The surface this binder covers is a mostly helical stretch of a bacterial DUF29 domain-containing protein. Small polar and nonpolar side chains lie at one end, an asparagine and a tyrosine in the middle, and several glutamates at the other end. The minibinder lays its first and third helices against it.

Target: MEEAEEGLEALLQSMSKQERRATQSQLIRLMKHIIKWKSQPERRSVSWAVSIANARYEILETQEYEPSITDDVIRALWERAFKQAQKEAEIEMQKKSAIQSLSWDEVFNEDYTLANNE

Starting binder: MSLEAYKRLLREYERNLQEIDELPPEERLERAERYAREAESTRRALERILRHQRLSRRARRRIKFVLFVIEGLDRTVRILRREAQ

Here is the predicted structure of the unmutated complex.
């Protein structure tokens, strides 16, 4: 009985870690494209808009499928994800980013579309 | 639609859009037109599923989101055509 409970608990922890790593990866991708979107308005493309929408949607799907991935978990991942996203964006832009933080609203709610070309 | 099939389609079309951005400007329109044509059968199949099948809320949302991503290819074609004028 106790061994079965420990095995189940270890499996559930392993699944949660896998989903946390996947969520962190999507959060980094999401933040990176937002940094580039805001930093390089002349380079905005449908590809960047789709990458933002896809990352948002995959995080939503993960939260619905794996309820242990709460908004508090995302907030716990936030600073590390942002620092990595900023680093990756700076590499791709070949310059330092002026963006020092992103709000929850900028990451999950702000509209990133090519409004004049729709 | 299964989660795995849905993720594969999203990755495929997102990669297509990224590859277009990475090409020299003079090659972009032809590639975008090719990718949009290649997506046509998938778009039609998904639209047919939305019209004619009973779907869970999650399945409907997944299909609508894949269609949104495919429309990104069509929008890219329209943008590039205007730039070529």
């Amino acid at each position: 009985m106790e061994e079965a409970e420990e095995g189940l608990e270890a499996l559930l922890q392993s699944m949660s870690k896998q989903e946390r790593r996947a969520t962190q990866s999507q959060l980094i991708r999401l933040m990176k494209h937002i940094i580039k979107w805001k930093s390089q308005p002349e380079r905005r493309s449908v590809s960047w808009a789709v990458s933002i929408a896809n990352a948002r949607y995959e995080i939503l799907e993960t939260q619905e499928y794996e309820p242990s991935i709460t908004d508090d978990v995302i907030r716990a991942l936030w600073e590390r994800a942002f620092k990595q996203a900023q680093k990756e964006a700076e590499i791709e832009m070949q310059k330092k980013s002026a963006i020092q933080s992103l709000s929850w609203d900028e990451v999950f709610n702000e509209d990133y579309t090519l409004a004049n070309n729709e | 639609m299964s989660l795995e099939a849905y993720k594969r389609l999203l990755r495929e079309y997102e990669r297509n859009l990224q590859e277009i951005d990475e090409l020299p400007p003079e090659e972009r329109l032809e590639r975008a037109e090719r990718y949009a044509r290649e997506a046509e059968s998938t778009r039609r199949a998904l639209e047919r599923i939305l019209r004619h099948q009973r779907l869970s809320r999650r399945a409907r949302r997944r299909i609508k989101f894949v269609l949104f991503v495919i429309e990104g290819l069509d929008r890219t074609v329209r943008i590039l055509r205007r730039e070529a004028q």

All structures and binding outcomes here are computed rather than measured. Edits always refer to the binder, and each variant is built on and compared with the current lead, initially the starting design.

## Variant 1: L10V + E14P

On helix 1, binder L10 grazes target N54, while binder E14 forms a salt bridge with target R29 and hydrogen bonds with S51 and N54. Do the edits favour or disfavour predicted binding?

Result: They strongly disfavour it. V10 brushes target N54 and E58, and P14 simply rests on V50. Proline cannot replace glutamate's polar bonds and tends to distort helices, making it the likelier culprit.

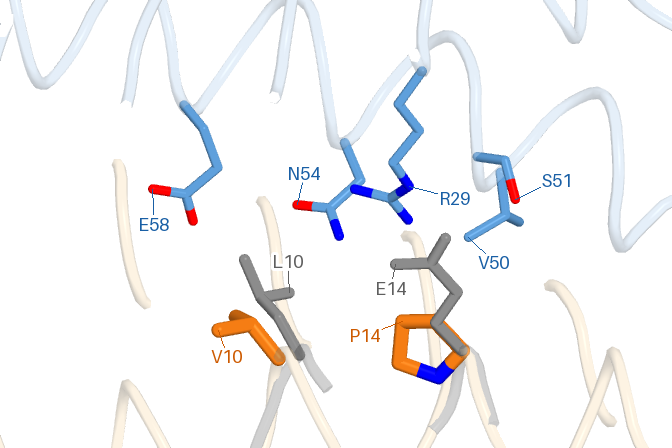
E14P and L10V near target R29, S51 and N54, with old side chains gray, new ones orange and target residues blue. Each close-up shows one of several predicted models, with close polar atoms joined by dashes; the discussion ignores those that don't recur across predictions.

## Variant 2: Q18N + F65L

Binder Q18 skims target S47, and F65, on helix 3, lies against target A53, N54 and Y57. Would this pair be a step backward?

Result: Yes, predicted binding worsens. N18 still skims S47, but L65 no longer reaches A53. Binder R61 also loses its hydrogen bond to target Y57 and its salt bridge to E61. Leucine may cover this patch less well without offering a polar bond in return.

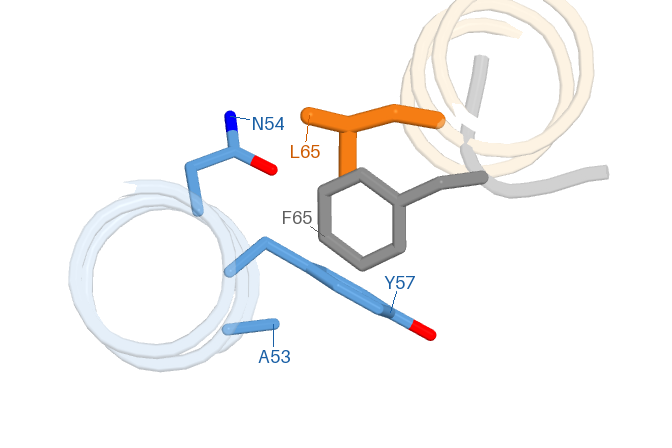
F65L beside target A53, N54 and Y57.

## Variant 3: E14T + F65I

Binder E14 bonds with target R29, S51 and N54, and F65 covers target A53, N54 and Y57. Do these edits make a weaker binder in the model?

Result: Yes, much weaker. T14 only brushes target R29, V50 and N54, while I65 keeps just Y57, which binder R61 stops touching. Threonine is short and uncharged, so the lost salt bridge probably contributes.

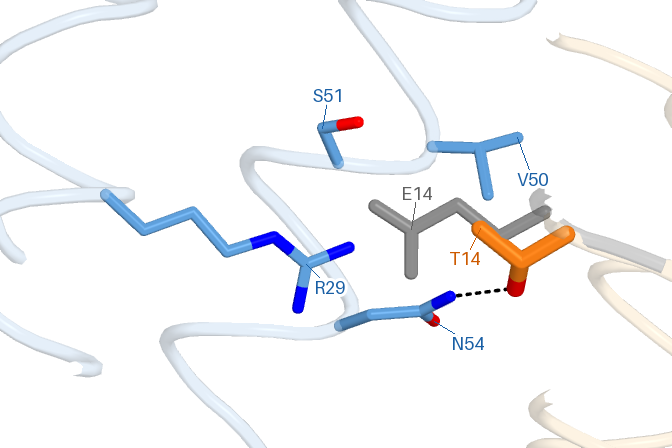
E14T with target R29, V50, S51 and N54.

## Variant 4: R62L + R75V

On helix 3, binder R62 pairs with target E61, and R75 leans on target V46. Is predicted binding gained or reduced?

Result: Neither; it is about the same, and the lead stays. L62 settles against target Y57, and V75 keeps the V46 contact. Binder R57 and R58 pick up salt bridges to target E64 and E61, perhaps making up for the missing arginine.

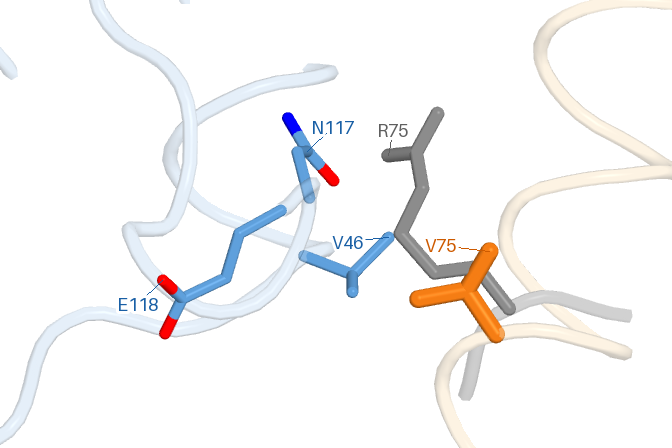
R75V with target V46, N117 and E118.

## Variant 5: D21Q + R61W

Binder D21 hydrogen-bonds to target S45. Binder R61 lies against target Y57, hydrogen-bonds to it and bridges to E61 and E64. Say we engineer in both edits: gain, loss or no real change?

Result: A large predicted loss. The model cannot place the binder reliably, so there are no new contacts to read. Trading a flexible cation for a bulky neutral ring beside glutamates is a plausible cause, though D21Q may share the blame.

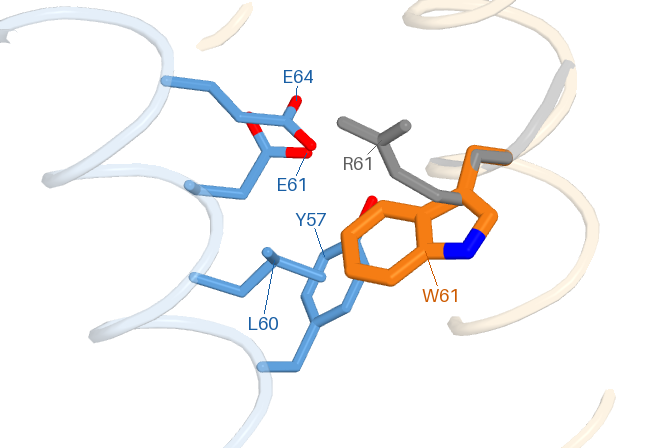
R61W near target Y57, E61 and E64, with the variant laid onto the earlier design's pose.

## Variant 6: F65Q + R75E

Binder F65 sits on target A53, N54 and Y57, and R75 on target V46. How does predicted binding shift, if at all?

Result: It shifts upward, and this variant becomes the current lead. Q65 packs against target N54 and Y57 and hydrogen-bonds to E58, while E75 still touches V46. Binder R57, R58 and R62 now pair with target E64, E61 and E58 respectively, although a few contacts with Y57 and S51 go. A long polar side chain may suit the edge of this acidic patch, but neither edit can be credited alone.

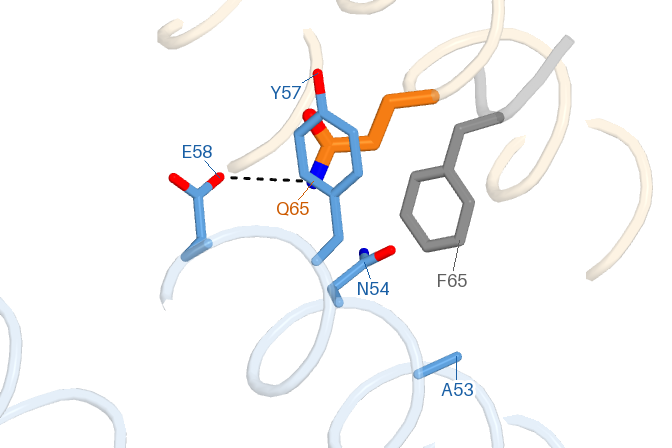
F65Q among target A53, N54, Y57 and E58.

## Variant 7: D21V + T76I

Binder D21 holds target S45 by a hydrogen bond, and T76 just reaches target V46. Does the model favour or disfavour this pair?

Result: It heavily disfavours it. The binder docks differently, with V21 on target L8 and I76 on G7 and L8. Removing a polar anchor while adding greasy surface may make another site competitive.

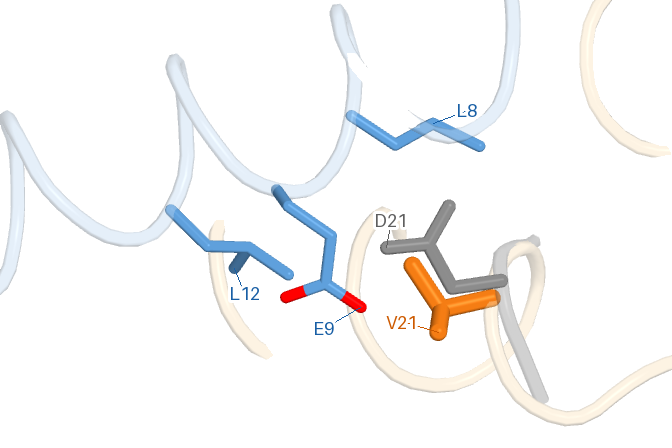
D21V near target L8, E9 and L12, with the old binder laid onto the new pose.

## Variant 8: R57K + R61Y

Binder R57 and R61 both form salt bridges with target E64. Would replacing them set the binder back?

Result: Yes, predicted binding declines. K57 preserves its bridge, but Y61 makes only glancing contact with target L60 and E64. The lost charge at binder position 61 is the likelier cause.

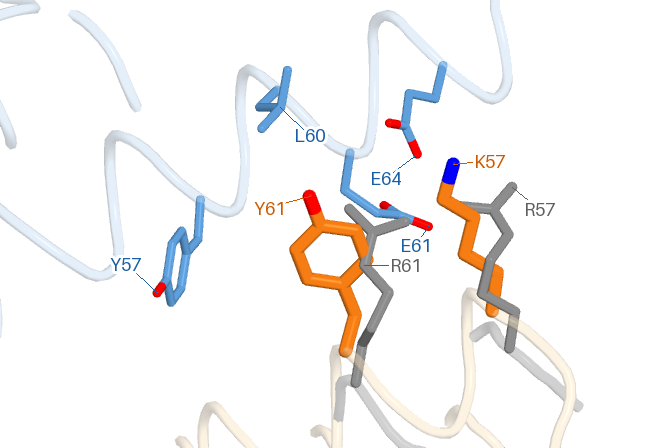
R61Y and R57K near target Y57, L60, E61 and E64.

## Variant 9: Q65N + E75Q

Binder Q65 touches target N54 and Y57 and bonds to E58, while E75 rests on target V46. Is the edited binder expected to be weaker?

Result: Yes, weaker. Q75 keeps V46, but N65 retains only Y57, and binder R57 and R62 lose their salt bridges. Asparagine is one carbon shorter than glutamine and may lack the reach to span this patch.

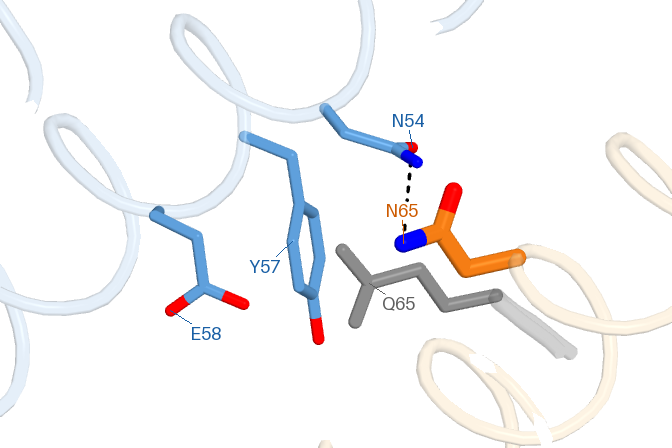
Q65N beside target N54, Y57 and E58.

## Variant 10: L17Y + R62K

On helix 1, binder L17 nestles against target V46, S47 and V50. Binder R62 pairs with target E58. Is modelled binding gained or reduced?

Result: Sharply reduced. Y17 loses V46, and K62 switches to target E61. Binder E14 gives up its bond to target N54, and binder R57 its bridge to E64. Since position 62 has already accepted leucine, an oversized ring at 17 is the stronger suspect.

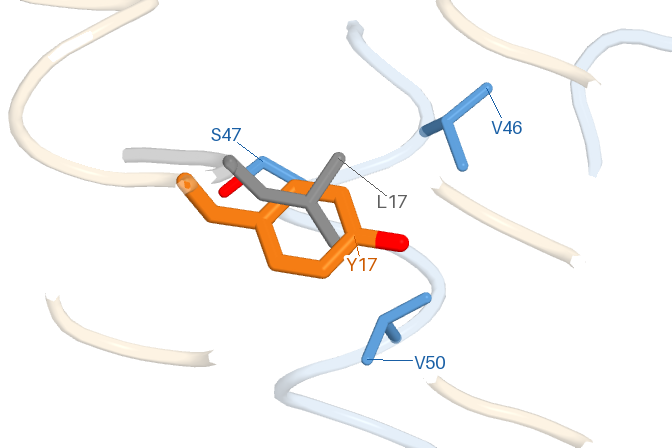
L17Y against target V46, S47 and V50.

## Variant 11: R57K + E75Q

Binder R57 bridges to target E64, and E75 touches target V46. Say we combine these edits: gain, loss or no real change?

Result: No real predicted change, so the lead stays. Both contacts survive, as lysine keeps the charge and glutamine the shape. This suggests that R61Y and Q65N drove the losses in variants 8 and 9.

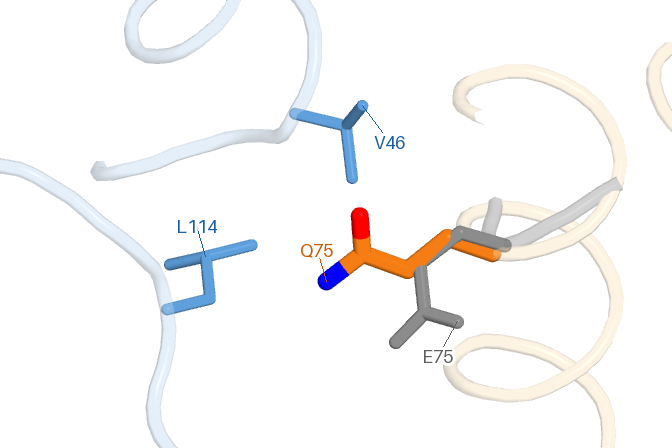
E75Q near target V46 and L114.

## Variant 12: L17I + Q18N

Binder L17 contacts target V46, S47 and V50, and its neighbour Q18 grazes S47. Which way, if any, does computed binding move?

Result: Far downward. N18 gains a hydrogen bond to target S47 and binder E14 regains one to S51, but I17 misses V50, and binder R58 and R62 lose their salt bridges. Isoleucine branches closer to the backbone and may fit less well, though these contacts do not fully explain so large a drop.

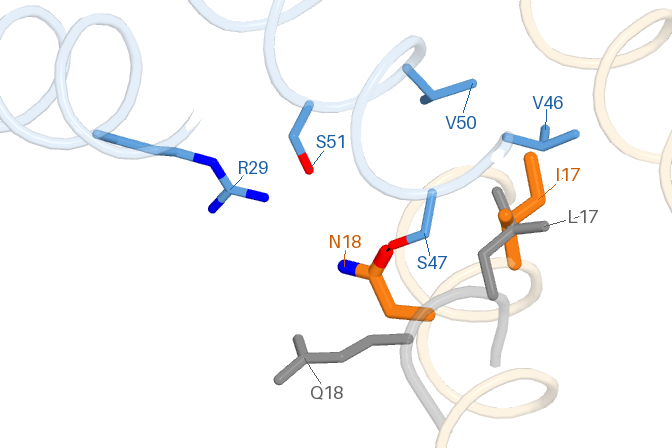
L17I and Q18N near target V46, S47, V50 and S51.

## Variant 13: L10Y + V69T

Binder L10 lightly touches target N54 and E58, and V69, on helix 3, packs against target V50. Do these edits help or hinder predicted binding?

Result: They help, and this variant becomes the current lead. Y10 lies against target N54 and E58 and hydrogen-bonds to E58. T69 keeps V50 and adds a hydrogen bond to N54, against which binder E14 now also packs. Each new hydroxyl finds a partner without sacrificing packing, so both may contribute.

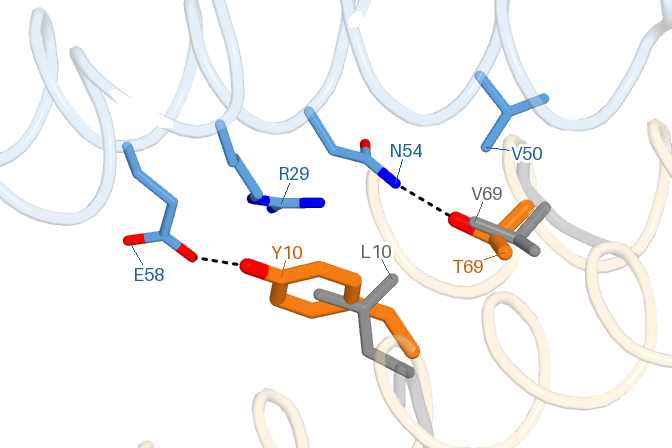
L10Y and V69T around target V50, N54 and E58.

## Variant 14: K7D + L17F

On helix 1, binder K7 is at the fringe of target E58, and L17 now rests on target S47 and V50. Would these edits be a step backward?

Result: Yes, a long one in the prediction, with no dependable placement for the binder. Aspartate could repel target E58, and phenylalanine may crowd the site that leucine fills, but the two effects cannot be separated.

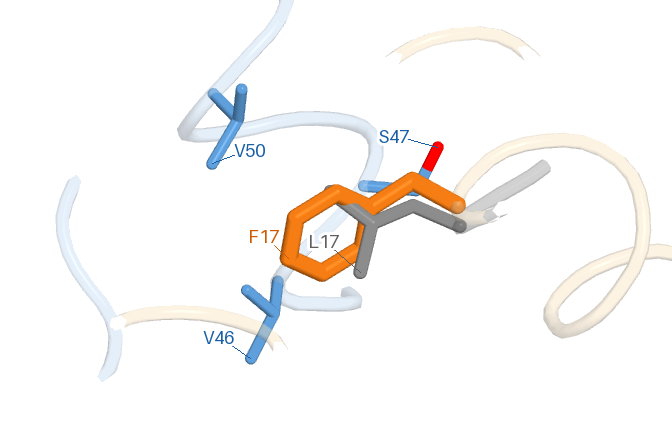
L17F near target V46, S47 and V50, with the variant laid onto the earlier design's pose.

## Variant 15: Y10F + E14F

Binder Y10 packs against target N54 and E58 and bonds to the latter, while E14 engages target R29 and N54. Does this pair weaken modelled binding?

Result: Yes, greatly. F10 lies on target V50 and N54, and F14 on S47 and V50. Neither keeps its predecessor's polar bonds, and binder T69 loses its bond to N54 too. Nonpolar packing apparently cannot stand in for this network.

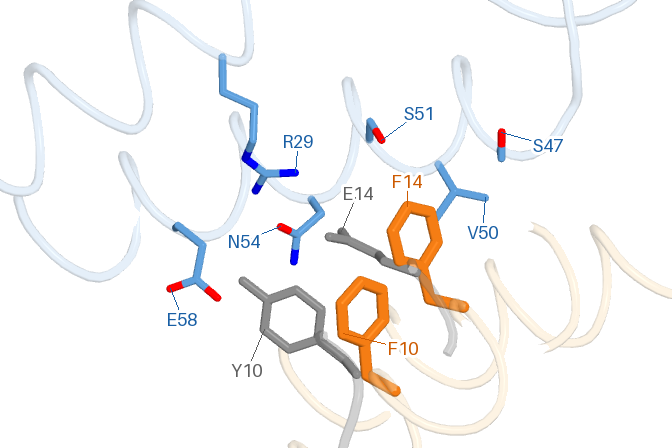
E14F and Y10F near target R29, S47, V50, N54 and E58.

## Variant 16: D21N + R62H

Binder D21 bonds to target S45, while R62 lies on target Y57 and pairs with E58. Is predicted binding gained or reduced?

Result: Neither, and the lead stays. N21 keeps the S45 bond and touches target S47, suggesting that charge is optional here. H62 hydrogen-bonds to target Y57 and packs against it and E61, while binder R11 takes over the bridge to target E58.

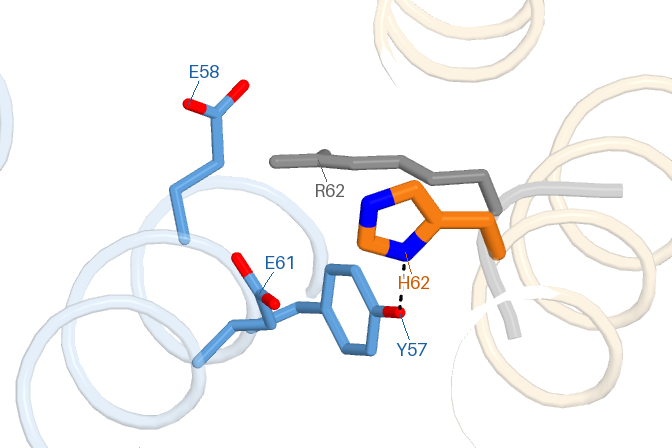
R62H with target Y57, E58 and E61.

## Variant 17: D21L + Q65V

Binder D21 hydrogen-bonds to target S45, and Q65, in this lead, packs against target Y57. Say we make both nonpolar: gain, loss or no real change?

Result: A large predicted loss. L21 touches S45 but cannot bond to it. V65 keeps Y57, yet binder Y10 comes off target N54, binder R62 comes off Y57, and binder R58 loses its bridge to target E61. The missing hydrogen bond and the shorter side chain at 65 may both matter.

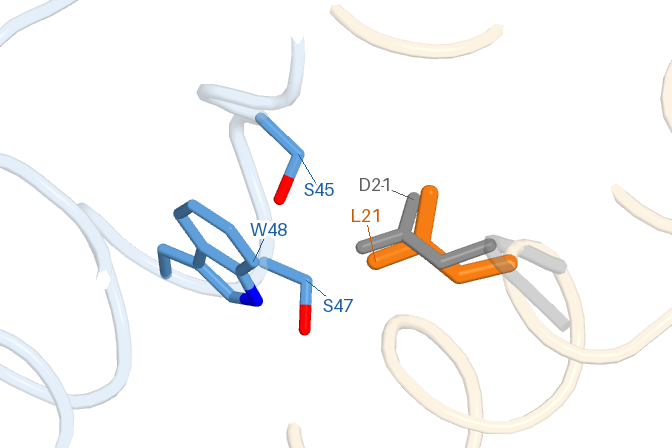
D21L beside target S45, S47 and W48.

## What this target wants

The best design is variant 13, which carries L10Y + F65Q + V69T + R75E. It is predicted to bind far better than the starting design, with a confidently modelled interface.

Final binder: MSLEAYKRLYREYERNLQEIDELPPEERLERAERYAREAESTRRALERILRHQRLSRRARRRIKQVLFTIEGLDETVRILRREAQ

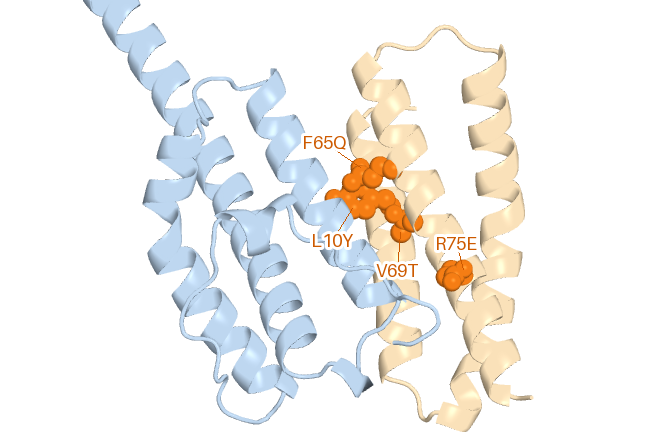
The final complex, with the target pale blue, the binder pale orange and side chains that differ from the start as orange spheres.

On binder helix 1, the predictions favour tyrosine at 10 to bond with target E58, glutamate at 14 for target R29 and N54, leucine at 17 against target S47 and V50, and aspartate or asparagine at 21 for target S45.

On helix 3, they favour glutamine at 65 against target Y57 and threonine at 69, which both packs on target V50 and bonds to N54. Binder F68, never edited, covers target V50, A53 and N54. Positive side chains at binder 57, 58, 61 and 62 meet target E58, E61 and E64. Of these, R61 looks important to keep, whereas 57 accepts lysine and 62 is more flexible still. Binder position 75 touches target V46 with varied side chains.

Because the edits came in pairs, the cautions are inferences. The predictions argue against losing the glutamate at binder 14, placing rings or isoleucine at 17, making 21 nonpolar, putting aromatics at 61 or shortening 65. Overall, they favour side chains that pack closely while giving this target's polar groups a partner.